# Side-chain changes in a minibinder against ribonuclease VapC

The starting design was a 91-residue minibinder modelled against a mostly helical surface of ribonuclease VapC from Methanotrichaceae.

Target sequence: MIVLDTSALIDLFRGGEEVKGVIGGDVTTTIINYYEIFVGIRRYRSKTEEKFFRRFFSDIRILDFNLTAAERSSEIMARLMDLGISINAFDILISGIAVASGGETLMTKDRDFLSIAKVTELNIKVY

Starting binder sequence: GVELTDEEVDEKIELLKKTKKEFEKVKNPYIRLAYEFAVEAVADLTLELKDLKQKKRLYDFMNKNREKLEKVNPDAGKYIDEIEKNIKEEQ

The binder's second helix supplied most of the interface, laying Tyr30, Ile31, Leu33, Ala34 and Phe37 across a hydrophobic patch that included target Leu12, Ile23, Phe52 and Phe56. From its first helix, Lys18 and Glu22 formed salt bridges with target Glu17 and Lys20. However plausible they look, all structures and binding effects here were computed, not measured.

## Leu33→Ser/Phe37→Leu/Asp44→His

In the binder's second helix, Leu33 lay against target Phe52, Arg55 and Phe56, Phe37 against target Lys51 and Phe52, and Asp44 grazed target Thr48. This variant's affinity was estimated to be lower than that of the starting design. It had no reliable placement on the target. Lost hydrophobic cover over target Phe52 is a plausible cause, though the changes were not separated.

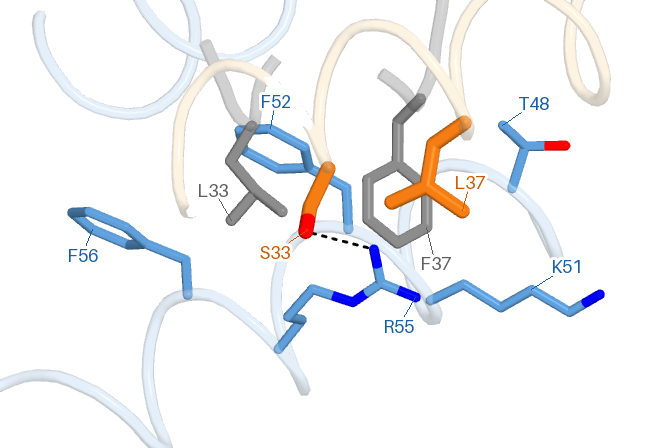
Binder Phe37→Leu and Leu33→Ser beside target Lys51, Phe52, Arg55 and Phe56, with old side chains gray, new ones orange and target residues blue. Here and below, any dashes link polar atoms that lie close in one sampled model; some don't hold up in repeat predictions, and the text doesn't count them.

## Phe37→Tyr

This change added a hydroxyl to the binder ring resting on target Lys51 and Phe52. Applied to the starting design, it was predicted to be detrimental to binding. No clear bound arrangement emerged. A buried hydroxyl needs a hydrogen-bond partner, and this setting may have offered none.

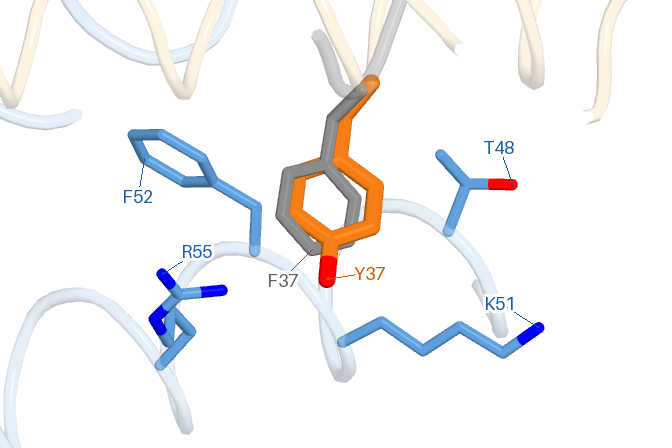
Binder Phe37→Tyr beside target Thr48, Lys51, Phe52 and Arg55.

## Lys18→Arg/Pro29→Lys

Binder Lys18 paired with target Glu17, while binder Pro29, at the start of the second helix, had no lasting contact. Predicted target engagement improved greatly, and this variant became the running best.

Arg18 kept the salt bridge and added a hydrogen bond to the backbone of target Gly15, as arginine's several donors allow. Binder Lys29 formed a salt bridge with target Asp59, which also gained a hydrogen bond from binder Tyr30. These polar anchors may have steadied both helices, but neither change can be credited alone.

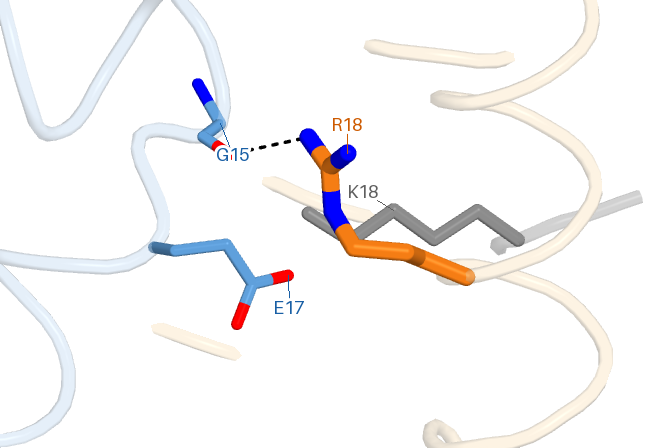
Binder Lys18→Arg beside target Gly15 and Glu17.

## Arg18→Lys/Val26→Thr/Lys29→Pro

Binder Arg18 held target Gly15 and Glu17, Lys29 held target Asp59, and the binder's loop residue Val26 had no regular partner. One would expect this variant to bind far more weakly than the running best. Its position on the target was uncertain. It amounted to the starting design plus Thr26, so giving up the new anchors probably explains the drop.

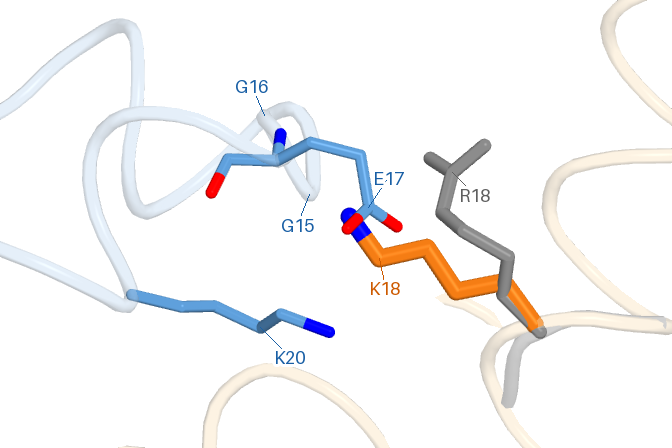
Binder Arg18→Lys, overlaid on the earlier design's pose, near target Gly15, Glu17 and Lys20.

## Leu33→Ile/Ala34→Val/Asp44→Leu

Binder Leu33 touched target Phe52, Arg55 and Phe56, Ala34 sat against target Leu12 and Phe52, and Asp44 hydrogen-bonded to target Thr48. The takeaway from the prediction was that binding deteriorated sharply. No dependable complex was obtained. Isoleucine and valine branch close to the backbone and may have fitted this helix face poorly, while leucine could not replace the aspartate's hydrogen bond.

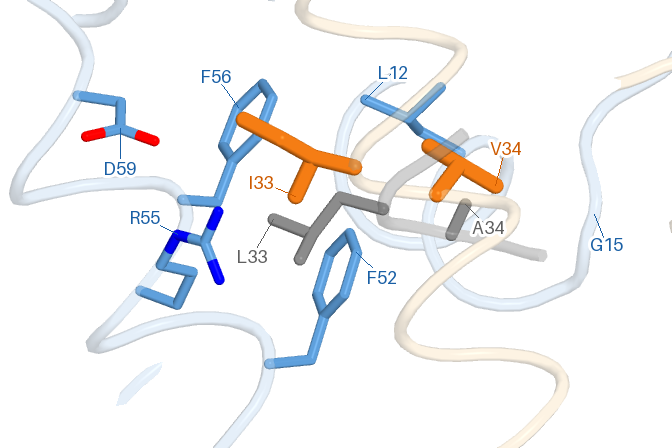
Binder Leu33→Ile and Ala34→Val near target Leu12, Phe52, Arg55 and Phe56.

## Ile31→His

In the running best, binder Ile31 leaned on target Lys20. From what the model said, histidine likely diminished binding a great deal. The variant found no settled position. Isoleucine suits the hydrocarbon stretch of a lysine, and a flat, polar ring was probably a poor substitute.

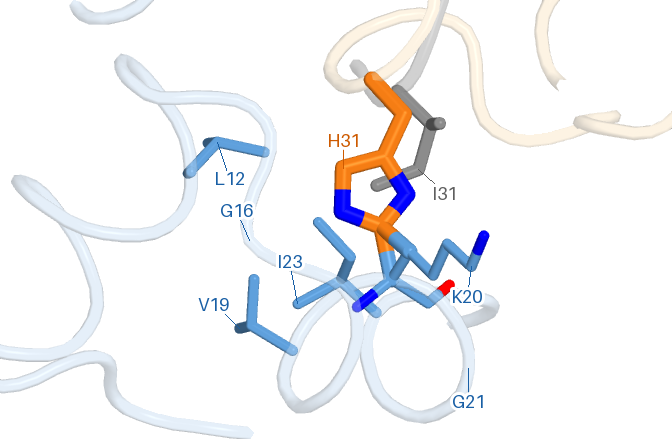
Binder Ile31→His near target Leu12, Lys20 and Ile23.

## Phe37→Tyr with Arg18 and Lys29 present

Binder Phe37 now contacted target Lys51, Phe52 and Arg55. The tyrosine variant's affinity was estimated to be far lower than that of the running best. Its contacts could not be assigned, but the added anchors apparently did not help accommodate the hydroxyl.

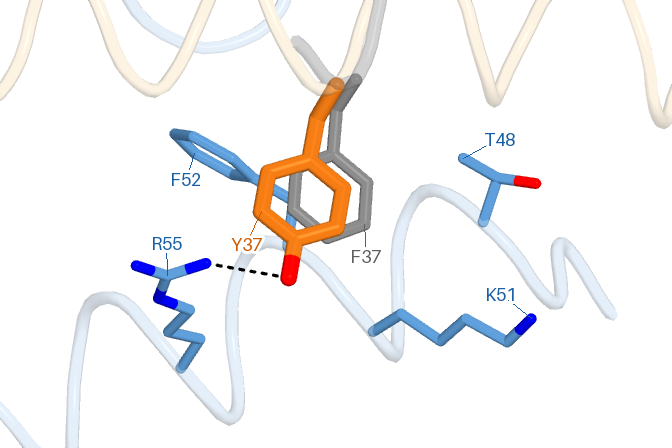
Binder Phe37→Tyr near target Thr48, Lys51, Phe52 and Arg55.

## Glu40→Trp

Binder Glu40 rested on target Thr48 and formed a salt bridge with target Lys51. Applied to this binder, tryptophan was predicted to be highly detrimental to binding. No trustworthy pose resulted. The change removed a charge pair, and the bulky ring presumably found no compensating fit in this background.

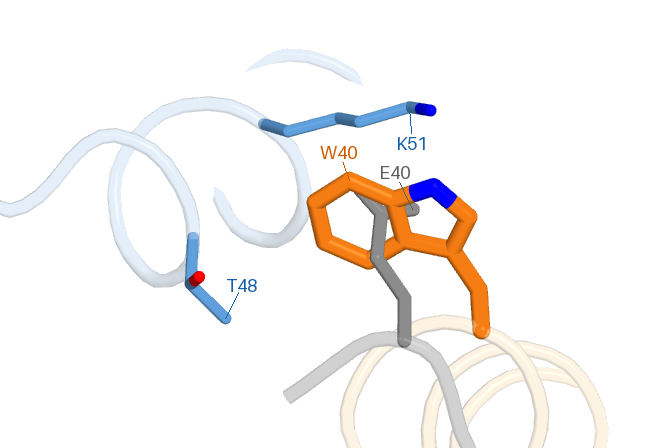
Binder Glu40→Trp beside target Thr48 and Lys51.

## Glu36→Trp

One helical turn earlier, binder Glu36 paired with target Arg55. Computed target engagement was greatly reduced relative to the running best. The bound geometry was unresolved, leaving the lost salt bridge as the simplest explanation.

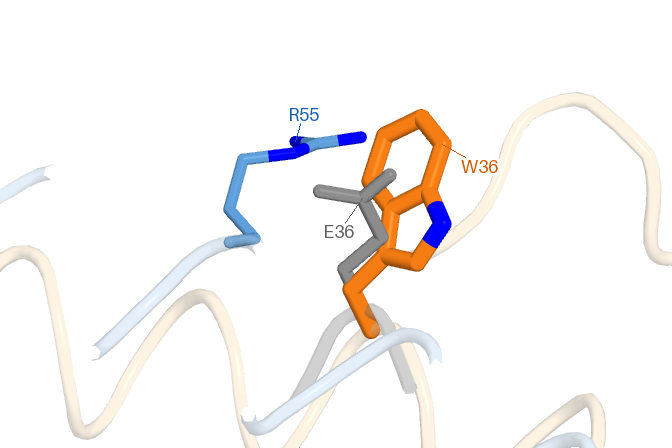
Binder Glu36→Trp beside target Arg55.

## Tyr30→Ile/Phe37→Tyr/Glu40→Trp

Binder Tyr30 touched target Val27, Phe56 and Ile60 and hydrogen-bonded to target Asp59. Binder Phe37 lay on target Lys51, Phe52 and Arg55, and Glu40 met target Thr48 and Lys51. One would expect this variant to bind more tightly than the running best, and all three changes were carried forward.

The binder shifted on the target. Ile30 settled against target Ile23 and Phe56. Tyr37 nestled among target Phe13, Phe52 and Phe53 and hydrogen-bonded to target Glu49, while Trp40 covered target Ser46, Thr48, Glu49 and Phe52. In exchange, binder Glu22 lost its salt bridge to target Lys20, and binder Asn28 its hydrogen bond to the backbone of target Gly24.

Tyr37 and Trp40 had each been unfavorable alone, so the shift probably gave them surroundings they had lacked. The smaller residue at position 30 may have permitted that move, but it was never tested by itself.

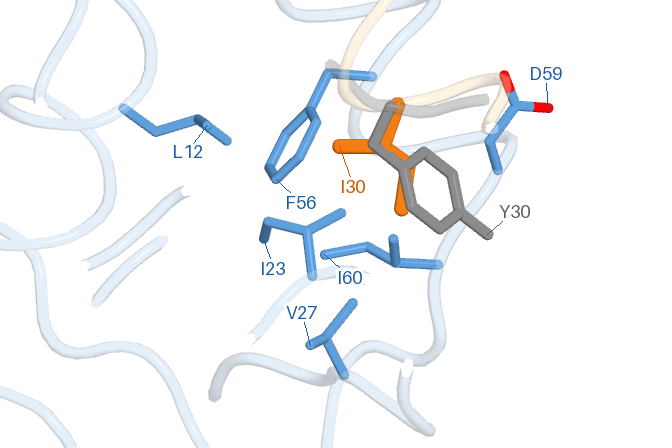
Binder Tyr30→Ile near target Ile23, Val27, Phe56, Asp59 and Ile60.

## Ile30→Val/Tyr37→Ile

Binder Ile30 contacted target Ile23 and Phe56, and Tyr37 engaged target Glu49 and the neighboring phenylalanines. The takeaway was a steep deterioration in predicted binding. The variant could not be placed with confidence. Both side chains shrank, which probably loosened the packing, and isoleucine had no hydroxyl to offer target Glu49.

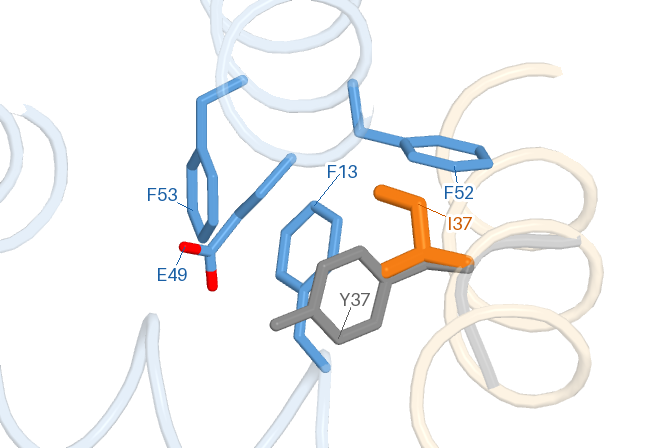
Binder Tyr37→Ile, overlaid on the earlier design's pose, with target Phe13, Glu49, Phe52 and Phe53.

## Ala38→Ile

Ala38, in the binder's second helix, made no consistent target contact. From what the model said, isoleucine likely enhanced binding, and this variant became the running best. Ile38 reached target Phe13, which binder Tyr37 already touched. The longer side chain probably extended the hydrophobic interface across a gap that alanine could not span.

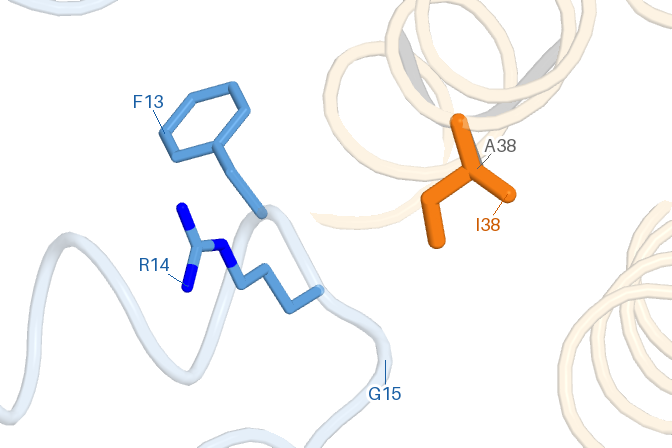
Binder Ala38→Ile beside target Phe13, Arg14 and Gly15.

## Asn28→Trp/Tyr37→Leu

The binder's loop residue Asn28 only brushed target Ile23 and Gly24, whereas Tyr37 contacted target Phe13, Glu49, Phe52 and Phe53. This variant's affinity was estimated to be far below that of the running best. No convincing complex emerged. Losing the tyrosine's ring and hydrogen bond is a likely cause, although tryptophan in the loop could also have interfered.

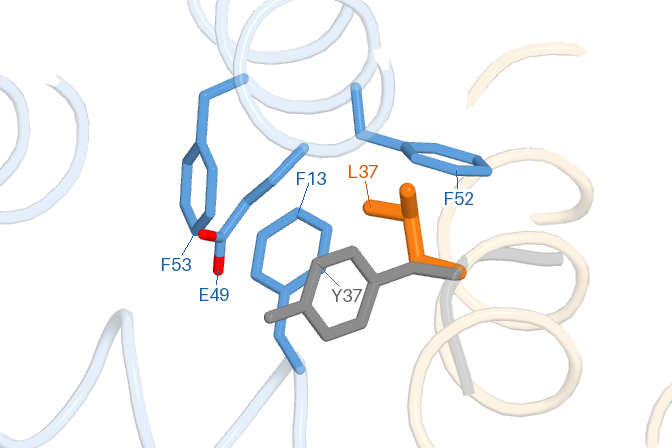
Binder Tyr37→Leu, overlaid on the earlier design's pose, with target Phe13, Glu49, Phe52 and Phe53.

## Lys29→Pro/Ile30→Tyr/Tyr37→Phe

These changes restored three of the binder's starting residues. Lys29 had paired with target Asp59, Ile30 had touched target Ile23 and Phe56, and Tyr37 had bonded to target Glu49. The combination was predicted to be severely detrimental to binding. Its pose was undetermined. Two polar links were removed, and the larger Tyr30 may have conflicted with the shifted arrangement.

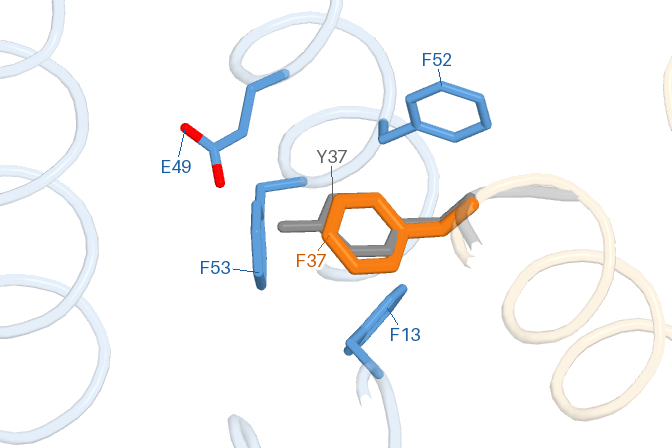
Binder Tyr37→Phe, overlaid on the earlier design's pose, with target Phe13, Glu49, Phe52 and Phe53.

## Glu22→Asp/Leu33→Asp

Binder Glu22 now made only glancing contact with target Lys20, while Leu33 still lay on target Phe52, Arg55 and Phe56. Modelled target engagement fell far below that of the running best. No well-defined placement was found. Burying a carboxylate against aromatic rings is costly, making Asp33 the likelier cause, though it was not isolated.

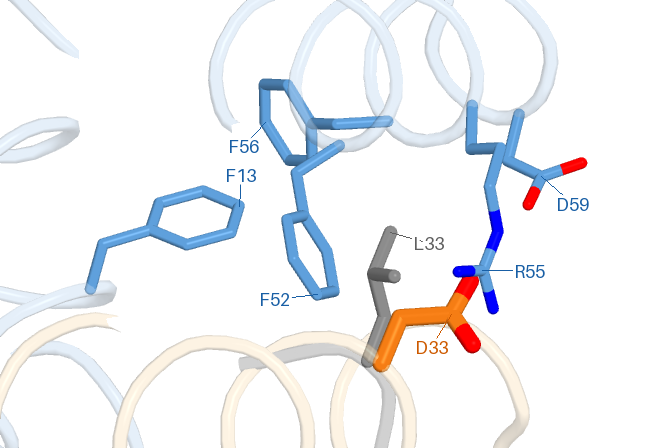
Binder Leu33→Asp, overlaid on the earlier design's pose, near target Phe52, Arg55 and Phe56.

## Glu36→Tyr/Tyr37→Phe

Binder Glu36 touched target Phe52 and paired with target Arg55, while Tyr37 hydrogen-bonded to target Glu49. One would expect this variant to bind much more weakly than the running best. Its interface could not be reliably modelled. Both positions were now aromatic, but that apparently did not make up for the lost salt bridge and hydrogen bond.

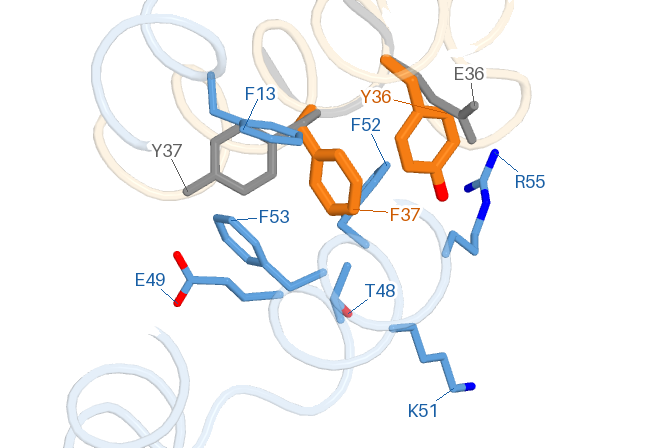
Binder Glu36→Tyr/Tyr37→Phe, overlaid on the earlier design's pose, near target Phe13, Glu49, Phe52 and Arg55.

## Lys18→Arg/Pro29→Lys/Tyr30→Ile/Phe37→Tyr/Ala38→Ile/Glu40→Trp

The best design overall carried these six changes. It was predicted to bind far better than the starting design, with a confidently modelled interface.

Final binder sequence: GVELTDEEVDEKIELLKRTKKEFEKVKNKIIRLAYEYIVWAVADLTLELKDLKQKKRLYDFMNKNREKLEKVNPDAGKYIDEIEKNIKEEQ

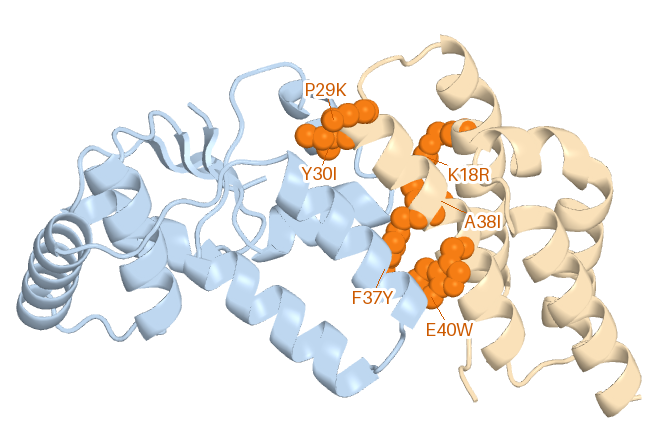
The whole final complex, with the target pale blue, the binder pale orange and side chains that differ from the start as orange spheres.

## What this target wants from a binder

The predictions favor a hydrophobic helix face over the target's aromatic patch. In the final binder, Ile30 and Ile31 met target Ile23, Leu33 covered target Phe52 and Phe56, small Ala34 fitted against target Leu12 and Phe13, and Ile38 added contact with target Phe13. Binder Tyr37 supplied both a ring and a hydrogen bond to target Glu49, with Trp40 spreading over the adjoining surface. Those two aromatics were favored when introduced together with Ile30, but not singly.

Around that core, the predictions favor complementary charges: binder Arg18 for target Glu17, Lys29 for target Asp59, and Glu36 for target Arg55. Binder Tyr35 and Asp44 added hydrogen bonds to target Lys20 and Tyr44, respectively.

They disfavor histidine at binder position 31 and aromatic replacements for Glu36. Variants that replaced Leu33, or Tyr37 once the pose had shifted, also consistently lost predicted affinity. Those always carried other changes too, but the safer choice is to keep both the leucine and the tyrosine.